Researcher: The target is the tail assembly chaperone from Caudoviricetes, and the binder is an antibody Fv with heavy chain H: and light chain L:.
Target sequence: MKNLVGKRVEKSVDFVGDQVVIRKLSVSEVMEVQKLVAEHGGVKEGDDPSNPMALVRGVIRLGVNGADELTDEDFDTFPIDELNTLVSAVLAFSGIGEEAAKEAEGN
Starting design, numbered sequentially along each chain: VH: QVQLKESGPGLVAPSQSLSITCTVSGFSLSDHGMNWVRQPPGKGLEWLGMIFSDGTTSYNSALKSRLSISKDNSKSQVFLKMNSLHTDDTARYYCARDYWFAIAYWGQGTTLTVSS VL: DIQMTQSPASLSASVGETVTITCRASGNIIGFLAWYQQKQGKSPQLLVYYARKLLDGVPSRFSGSGSGTQYSLKINSLQPEDFGSYYCQHYFGWSATFGGGTKLEIK

Computed backbone of the complex, before any changes:
Amino acid sequence: MKNLVGKRVEKSVDFVGDQVVIRKLSVSEVMEVQKLVAEHGGVKEGDDPSNPMALVRGVIRLGVNGADELTDEDFDTFPIDELNTLVSAVLAFSGIGEEAAKEAEGN
Amino acid sequence: QVQLKESGPGLVAPSQSLSITCTVSGFSLSDHGMNWVRQPPGKGLEWLGMIFSDGTTSYNSALKSRLSISKDNSKSQVFLKMNSLHTDDTARYYCARDYWFAIAYWGQGTTLTVSS
Amino acid sequence: DIQMTQSPASLSASVGETVTITCRASGNIIGFLAWYQQKQGKSPQLLVYYARKLLDGVPSRFSGSGSGTQYSLKINSLQPEDFGSYYCQHYFGWSATFGGGTKLEIK
């Protein structure tokens, strides 16, 4: 089991007419996504302008191969619905938004 | 300003097909995904499906076999087609534009009655 | 597919009271949840997204909360214009599921 530490589960998905490789998030990365949601979805944090793109960029940087090299300006070149779909693909690949009983089927 | 308007037949017989058109303005269909949502009288909201900016589609799995969503970017129109209608399909049908994992811009909706 | 269980189905309250509406998701949705208000004869209107972020122009007496599978919408100091129906919704970039709704009646 120790020889599997750090091994990632991956697949290819469509993005802007091409392919990118997404990864299943680790337990620590899921916790990081939860922090991003809390930081950018909170009403009581209204002193800072909430930026939906910060959440989007954060999830993509965690879950898409090579995305941690992108600048914030690079992300601003992509269509919003493509970014939303990519975020959703990363989260769904990690079992987020799936029924708890259903996750056992995928092995 | 973002505007969406649904237009449909109003009344259709069972076993026939529904065709509803959503005409949009104030944005480009090449830049945004579009959703269809229905509401039976006195009941809650039911998501039917969507069409992405690139033309790919996703449907409510319970209704997928009967639904087809398409669009014409040059006419700023999105189309909903539903086959094999039955009285349970009586509802108000909305088109709506996405926004950051929510559905923020809604048309006024159009009523469909399925009755003999 | 995620299922959303919303409660209560109906609720009566007086102006000035505080009410809470709840939603339970059938799987962990980590704050990807929206709340809508629908007044009779009108289209739904978005109030809250990312579980907690109020849309601009929504009164601060509304607040969203929750994490994991459990979420709430709270209305402090209820006003006459707040009556109507409320819906929670989980939305990924390719699918959405609404809760069953809550009809809020003002005494």

Modeller: Every structure here, and every rise, fall or flat result, is a computed estimate, not a measurement.

Researcher: The first candidate carries two edits in light CDR3: L: phenylalanine 92 to isoleucine and L: tryptophan 94 to aspartate. Phe92 lies against target Ser88, Leu91, Ala92, Ile96 and Gly97; Trp94 covers target Ser88, Ala89 and Ala92. I only have budget for variants that improve binding. Does this pair qualify?

Modeller: It doesn't; predicted binding goes down, so the starting design remains the running best. The model settles on no reliable pose, so the new contacts are unknown. A likely reason is that aspartate puts a charge where an aromatic ring covered two alanines.

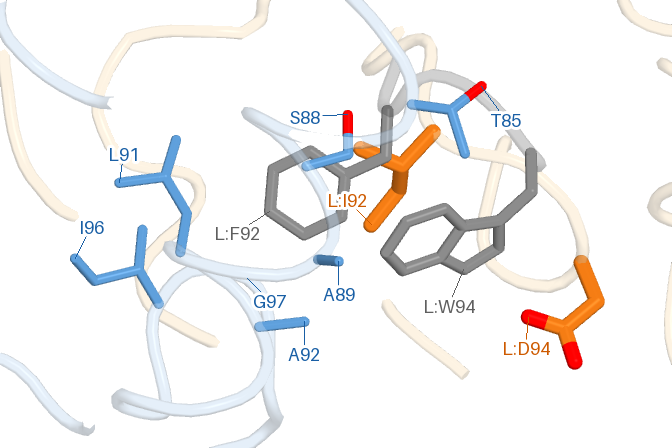
L: phenylalanine 92 to isoleucine and L: tryptophan 94 to aspartate, laid onto the earlier design's pose, with old side chains gray, new ones orange and target residues, including Ser88, Leu91 and Ala92, blue. The close-ups each come from a single predicted structure, whose polar contacts are dashed; the text follows the consensus of the predictions, so the two can differ.

Researcher: Next, H: serine 53 to glycine in heavy CDR2, with L: phenylalanine 92 to isoleucine again. Ser53 hydrogen-bonds to target Asp81 through both its backbone and its side chain. Is this candidate worse at binding than the running best?

Modeller: Yes, it is predicted to be worse, and the starting design stands. Again there is no trustworthy pose. Glycine has no side chain to bond with Asp81, and isoleucine has no ring; either loss could contribute.

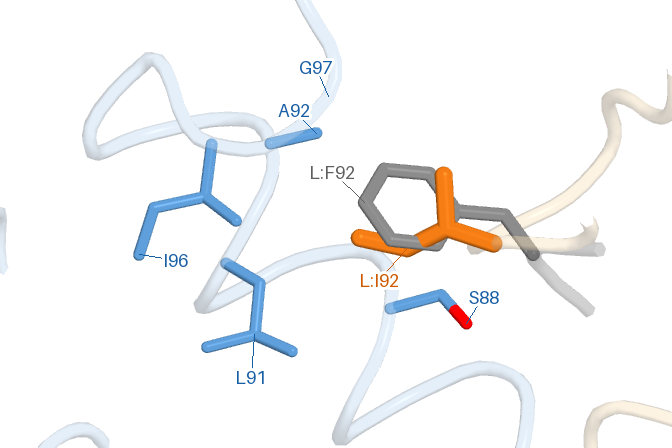
L: phenylalanine 92 to isoleucine, laid onto the earlier design's pose, near target Ser88, Leu91, Ala92, Ile96 and Gly97.

Researcher: Now L: leucine 54 to methionine in light CDR2, which touches target Val43, together with L: tryptophan 94 to serine, at the site over Ser88, Ala89 and Ala92. Kindly let me know what you would expect these edits to do to the strength of binding, if anything.

Modeller: Probably weaken it, according to the prediction. The running best is unchanged. The pose is too uncertain to read contacts from, but serine is much smaller than tryptophan and would probably cover less of the target.

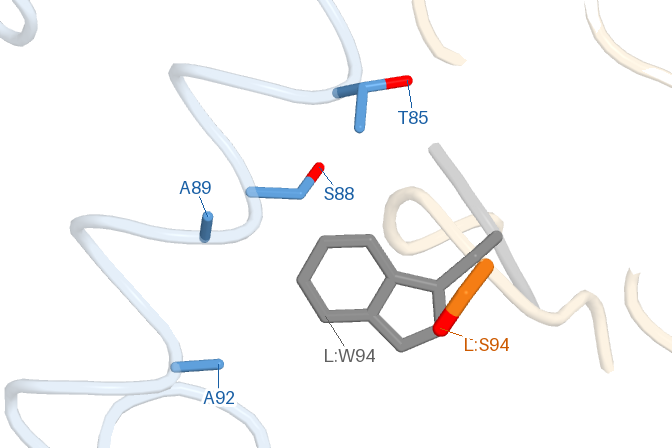
L: tryptophan 94 to serine, near target Thr85, Ser88, Ala89 and Ala92.

Researcher: Two neighbours in heavy CDR2: H: phenylalanine 52 to valine, where Phe52 makes slight contact with target Asp81 and Thr85, and H: serine 53 to tyrosine, where Ser53 holds its two hydrogen bonds to Asp81. Does this candidate earn a place in the budget?

Modeller: It doesn't; predicted binding goes down, and the starting design is kept. No dependable pose emerges. Tyrosine is far bulkier than serine and may not fit so close to Asp81, though the two edits can't be separated.

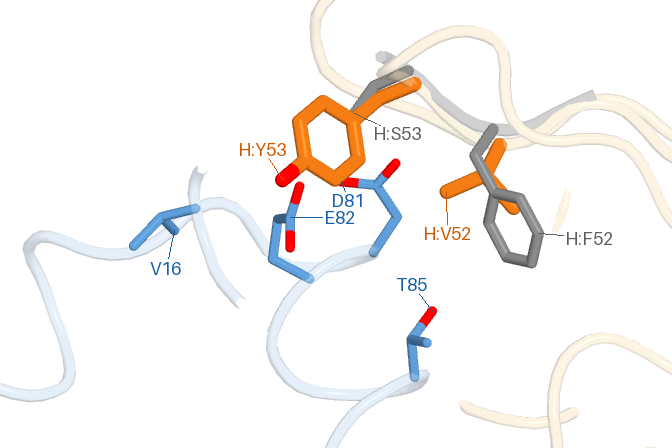
H: serine 53 to tyrosine and H: phenylalanine 52 to valine, laid onto the earlier design's pose, near target Val16, Asp81, Glu82 and Thr85.

Researcher: Next, H: tryptophan 100 to phenylalanine in heavy CDR3, which rests on target Pro52, Met53, Val56 and Ile80. With it come L: tryptophan 94 to leucine and L: serine 95 to isoleucine; Ser95 has no steady target contact. Is this candidate worse than the running best?

Modeller: Yes, predicted worse; nothing is carried forward. The new contacts can't be read with confidence. Leucine lacks tryptophan's broad ring, which may matter at 94, but three edits together leave the blame open.

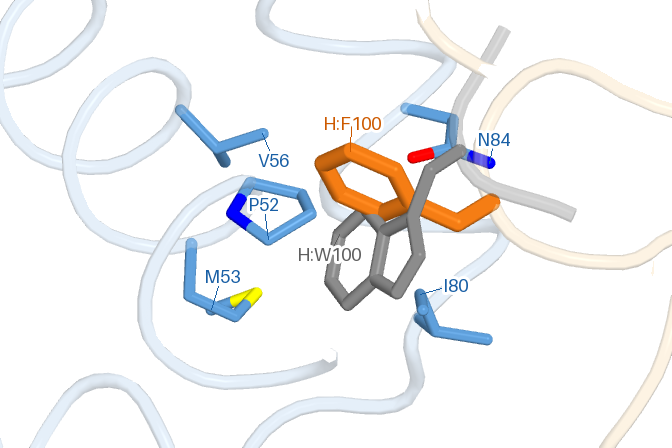
H: tryptophan 100 to phenylalanine, near target Pro52, Met53, Val56, Ile80 and Asn84.

Researcher: Now two residues at the edge of the contact: H: aspartate 98 to glutamine in heavy CDR3, close to target Asp81 and Asn84, and L: glycine 27 to serine in light CDR1, close to target Glu98 and Glu99. What would you expect them to do to binding strength?

Modeller: Probably weaken it, by prediction, so the starting design still leads. Removing a negative charge near Asp81 might have been expected to help, but without a reliable pose the contacts don't explain the loss.

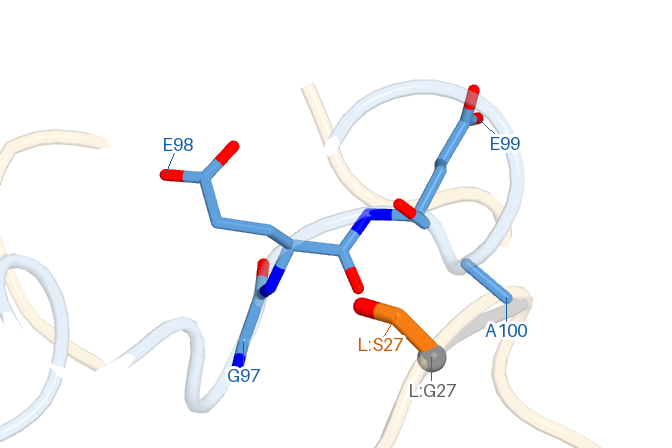
L: glycine 27 to serine, laid onto the earlier design's pose, near target Gly97, Glu98, Glu99 and Ala100.

Researcher: Three edits: H: phenylalanine 52 to arginine, H: serine 53 to glycine, and L: isoleucine 30 to valine. Ile30, in light CDR1, sits against target Val33, Gln34 and Ile96; Phe52 and Ser53 are both near Asp81. Does this candidate qualify for the budget?

Modeller: It qualifies; predicted binding goes up by a large margin, and all three edits are carried forward. Arg52 comes near target Asp81, Thr85 and Glu103, Gly53 keeps only its backbone hydrogen bond to Asp81, and Val30 keeps all of Ile30's contacts. A positive charge near two acidic residues is a plausible contributor, but the edits were not isolated.

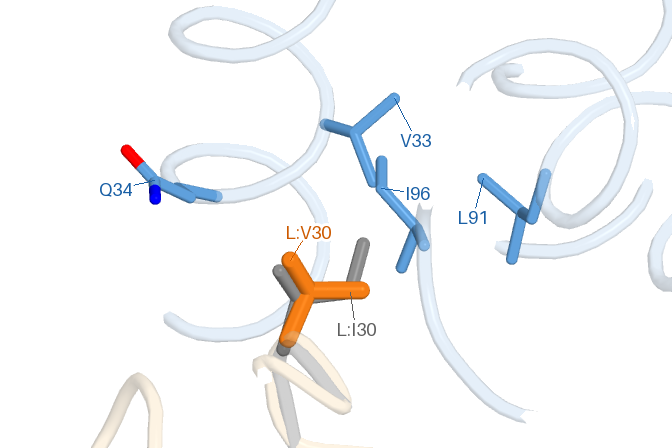
L: isoleucine 30 to valine, near target Val33, Gln34, Leu91 and Ile96.

Researcher: On that new running best, H: alanine 102 to valine in heavy CDR3, which has no steady target contact, and L: phenylalanine 92 to isoleucine. Phe92 now touches target Ser88, Leu91, Ile96, Gly97 and Glu98. Is the candidate worse?

Modeller: No, they're predicted to be comparable, and the running best is retained. Val102 still touches nothing steadily, and Ile92 only grazes Ser88 and Ile96. The pose shifts: H:Asp54 gains a hydrogen bond to target Thr85 while H:Gly53 loses its bond to Asp81. Those changes may offset each other.

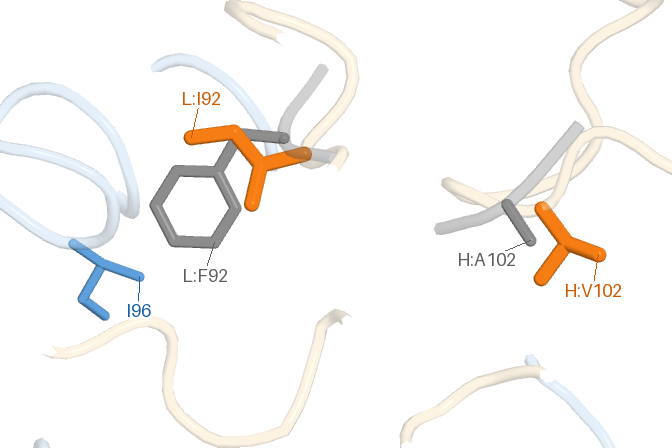
L: phenylalanine 92 to isoleucine and H: alanine 102 to valine, with the old binder laid onto the new pose, near target Ile96.

Researcher: Next, H: arginine 52 to leucine, H: tyrosine 59 to tryptophan and L: tyrosine 50 to asparagine. Tyr59, in heavy CDR2, touches target Asn107. Tyr50, in light CDR2, lies on target Gly41, Pro52 and Leu55, and its side chain hydrogen-bonds to the backbone of Pro52. What effect on binding would you expect?

Modeller: Probably a large weakening, as predicted; the running best stays. No reliable pose is found. Leucine drops the positive charge near Asp81 and Glu103, and asparagine is a small, polar stand-in for tyrosine's ring. Either may hurt, and the loss can't be divided between them.

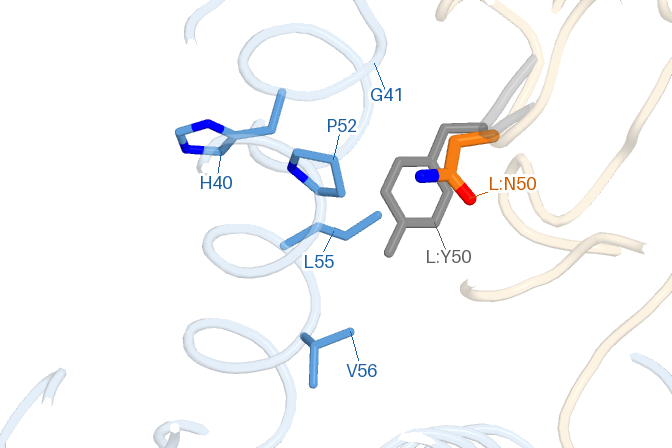
L: tyrosine 50 to asparagine, laid onto the earlier design's pose, near target His40, Gly41, Pro52, Leu55 and Val56.

Researcher: Now H: aspartate 54 to serine in heavy CDR2, where Asp54 sits near the like charge of target Glu82, plus H: tryptophan 100 to phenylalanine and L: tryptophan 94 to leucine. Trp94 now spans target Thr85, Ser88, Ala89, Ala92, Glu99 and Ala100, with a side-chain hydrogen bond to the backbone of Glu99. Do these edits qualify?

Modeller: They don't; predicted binding is flat, and none is adopted. Phe100 keeps all four of Trp100's contacts, and Ser54 lies just within reach of Asp81. Leu94 keeps only slight contact with Ser88 and Ala92. Relief of the charge clash may be balancing that lost coverage.

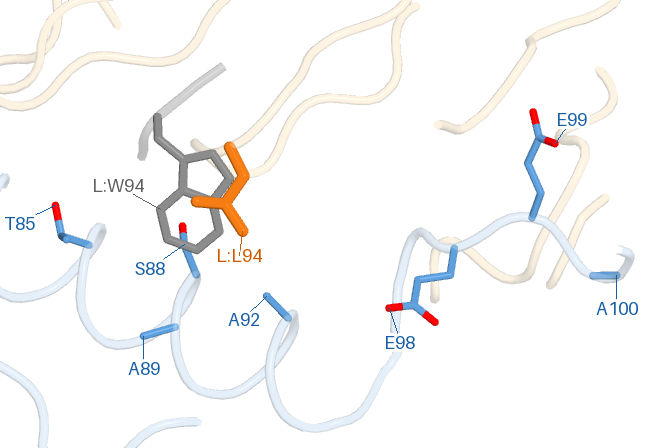
L: tryptophan 94 to leucine, near target Thr85, Ser88, Ala89, Ala92, Glu98, Glu99 and Ala100.

Researcher: Then L: phenylalanine 32 to leucine in light CDR1, which rests on target Leu55, Val87 and Leu91, with L: serine 95 to isoleucine, where Ser95 now hydrogen-bonds to target Glu98. Is this one worse than the running best?

Modeller: Yes, predicted far worse, so the running best is untouched. The pose is unreliable. Isoleucine's side chain can't hydrogen-bond to Glu98, which is one possible reason, but the leucine edit is not cleared by this result.

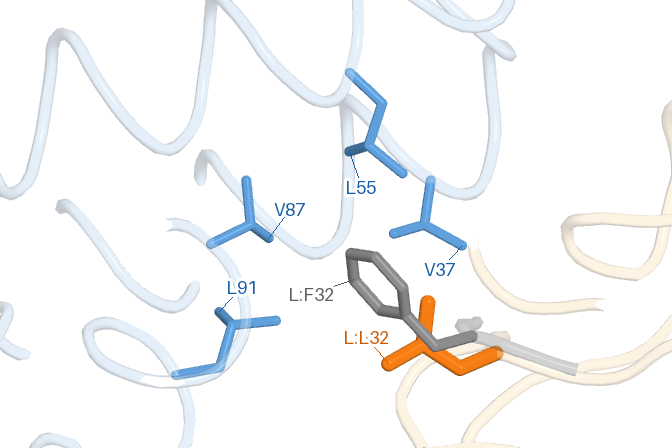
L: phenylalanine 32 to leucine, near target Val37, Leu55, Val87 and Leu91.

Researcher: Next, L: tyrosine 49 to glycine, a framework residue against target Pro52, and L: phenylalanine 92 to threonine, at the site touching Ser88, Leu91, Ile96, Gly97 and Glu98. What would you expect?

Modeller: Probably weaker binding, on the prediction; neither edit is kept. Gly49 has no steady contact, and Thr92 retains only a backbone hydrogen bond to Ser88 as the pose shifts. Both edits remove an aromatic ring, the likely common cost.

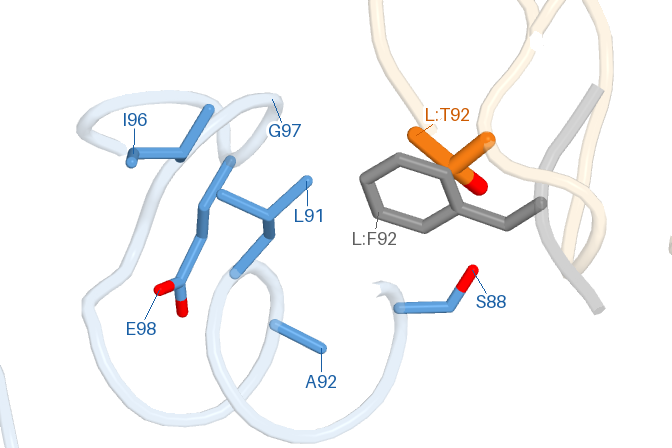
L: phenylalanine 92 to threonine, near target Ser88, Leu91, Ala92, Ile96, Gly97 and Glu98.

Researcher: Now H: aspartate 54 to serine, beside target Glu82, with L: phenylalanine 32 to leucine, at the site on Leu55, Val87 and Leu91. Is this pair within my budget for improvements?

Modeller: It qualifies; predicted binding goes up, and both edits join the running best. Ser54 is lightly placed by Asp81 and Glu82, and Leu32 makes only slight contact with Leu55 and Leu91. Several light-chain contacts are lost too, so contacts alone don't explain the gain. Removing a negative charge beside Glu82 may help.

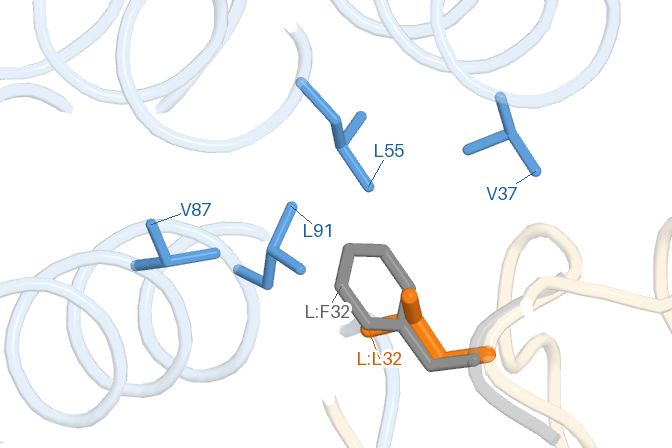
L: phenylalanine 32 to leucine, near target Val37, Leu55, Val87 and Leu91.

Researcher: On that background, H: serine 30 to threonine in heavy CDR1, which has no steady target contact, and H: tryptophan 100 to phenylalanine, at the site on Pro52, Met53, Val56 and Ile80. Is the candidate worse at binding?

Modeller: No, it's predicted to be better, and both edits are carried forward. Thr30 comes near target Pro79 and Asp81, while Phe100 keeps all of Trp100's contacts. H:Asp31 also gains a backbone-to-backbone hydrogen bond with target Asp81. The smaller aromatic ring seems sufficient at 100, though the gain belongs to the pair.

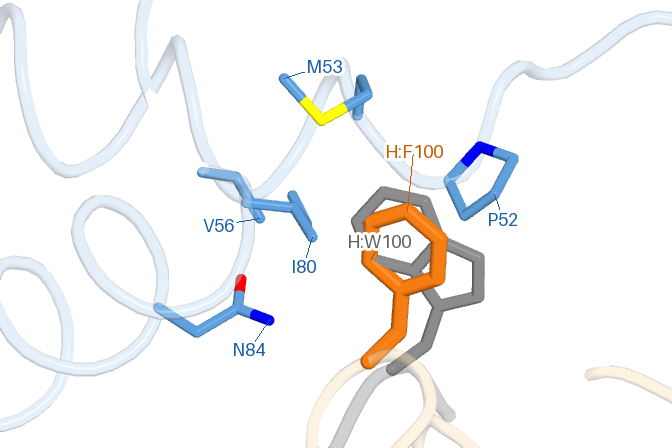
H: tryptophan 100 to phenylalanine, near target Pro52, Met53, Val56, Ile80 and Asn84.

Researcher: Next, H: methionine 34 to valine in heavy CDR1, without steady target contact, L: tryptophan 94 to leucine, and L: serine 95 to isoleucine. Trp94 now covers target Ser88, Ala89, Ala92, Glu98 and Ala100; Ser95 is close to Glu98. What should these do to binding?

Modeller: Probably weaken it, by prediction, leaving the running best as it was. Leu94 holds on to Ser88 alone, and neither Val34 nor Ile95 has a steady contact. The smaller side chain at 94 probably costs coverage.

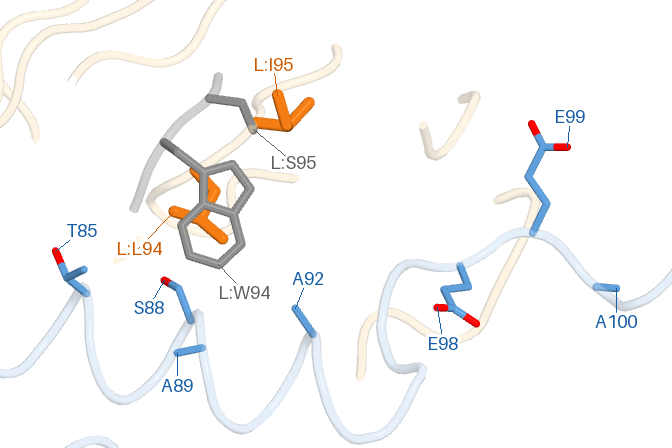
L: tryptophan 94 to leucine and L: serine 95 to isoleucine, near target Thr85, Ser88, Ala89, Ala92, Glu98, Glu99 and Ala100.

Researcher: Now H: serine 58 to asparagine in heavy CDR2, which has no steady contact, H: aspartate 98 to glutamate, near target Asp81, and L: tryptophan 94 to leucine, at the same broad patch. Does this candidate qualify?

Modeller: It doesn't; predicted binding goes down, and no edit is retained. H:Glu98 gains a hydrogen bond to target Asn84, but Leu94 is left with a slight touch on target Ser88, and L:Gly93 loses its backbone hydrogen bond there. The new bond apparently doesn't repay the lost light-chain contacts.

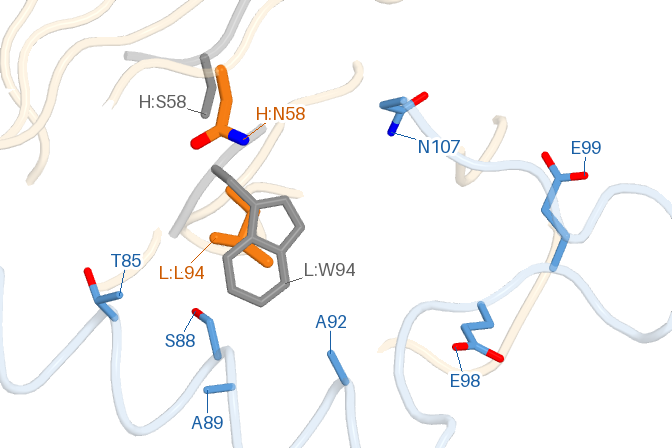
L: tryptophan 94 to leucine and H: serine 58 to asparagine, near target Thr85, Ser88, Ala89, Ala92, Glu98, Glu99 and Asn107.

Researcher: Next, H: alanine 104 to aspartate in heavy CDR3, which touches no target residue steadily, with L: serine 95 to isoleucine, beside target Glu98. Is it worse than the running best?

Modeller: Yes, predicted far worse; the running best holds. Neither new residue makes a steady contact, and L:Phe92 loses its contact with target Glu98. Those changes look too small to explain so large a drop.

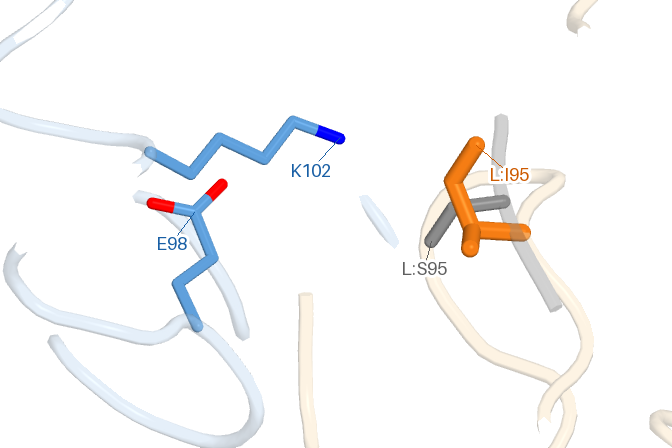
L: serine 95 to isoleucine, near target Glu98 and Lys102.

Researcher: And L: phenylalanine 92 to isoleucine with L: tryptophan 94 to leucine? Phe92 touches target Ser88, Leu91, Ala92, Gly97 and Glu98; Trp94 covers Ser88, Ala89, Ala92, Glu98 and Ala100. What would you expect?

Modeller: Probably weaker binding, as modelled, so neither edit is adopted. Ile92 keeps Ser88 and gains Ile96, while Leu94 keeps Ser88 and Ala92. Losing both rings likely leaves less of the target covered.

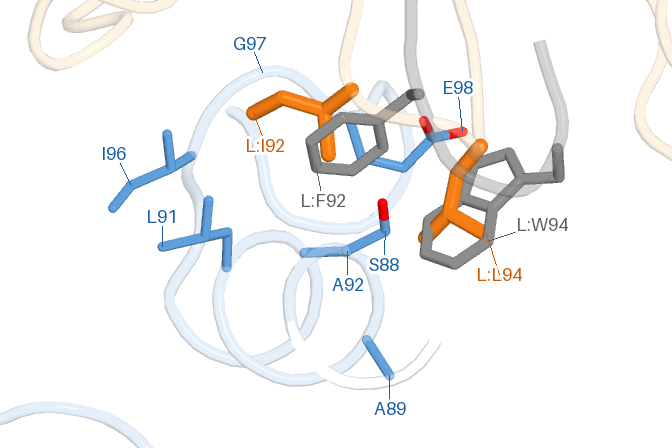
L: tryptophan 94 to leucine and L: phenylalanine 92 to isoleucine, near target Ser88, Ala89, Leu91, Ala92, Ile96, Gly97 and Glu98.

Researcher: Which design finishes as the overall best?

Modeller: The one with H: threonine 30, arginine 52, glycine 53, serine 54 and phenylalanine 100, and L: valine 30 and leucine 32. It is predicted to bind far better than the start, with a confident modelled interface.
Final design: VH: QVQLKESGPGLVAPSQSLSITCTVSGFSLTDHGMNWVRQPPGKGLEWLGMIRGSGTTSYNSALKSRLSISKDNSKSQVFLKMNSLHTDDTARYYCARDYFFAIAYWGQGTTLTVSS VL: DIQMTQSPASLSASVGETVTITCRASGNIVGLLAWYQQKQGKSPQLLVYYARKLLDGVPSRFSGSGSGTQYSLKINSLQPEDFGSYYCQHYFGWSATFGGGTKLEIK

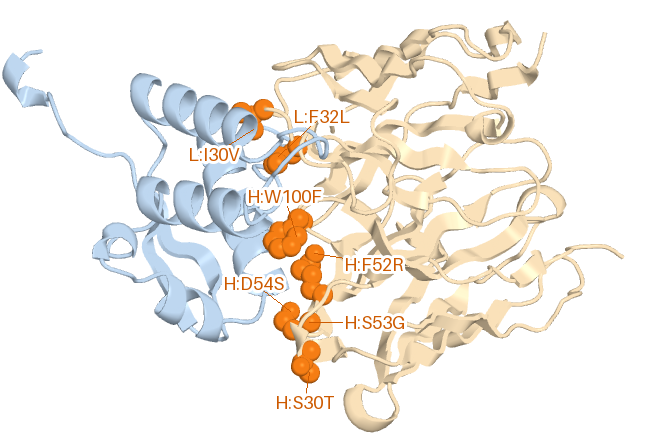
The whole final complex, with the target pale blue, the binder pale orange and the side chains that differ from the start shown as orange spheres.

Researcher: So what does this target want from a binder?

Modeller: The predictions favor aromatic side chains at L:92 and L:94, over target Ser88, Leu91 and Ala92. No replacement tried at either site came out ahead, though all were tested in combinations. L:Tyr50 and L:Tyr49, near target Pro52, also look worth keeping. At H:100, an aromatic ring on target Pro52, Met53, Val56 and Ile80 is favored, and phenylalanine is enough.

Near the target's acidic Asp81 and Glu82, the predictions favor arginine at H:52, glycine at H:53 and an uncharged serine at H:54. Support for each is shared with other edits, and glycine 53 also appeared in a losing pair. Valine suits L:30, keeping its contacts with target Val33, Gln34 and Ile96. Leucine at L:32 is tolerated in the best design, but its own effect is unresolved.

Avoid shrinking or charging L:94, and be wary of isoleucine at L:95: every candidate carrying it fell, though never alone.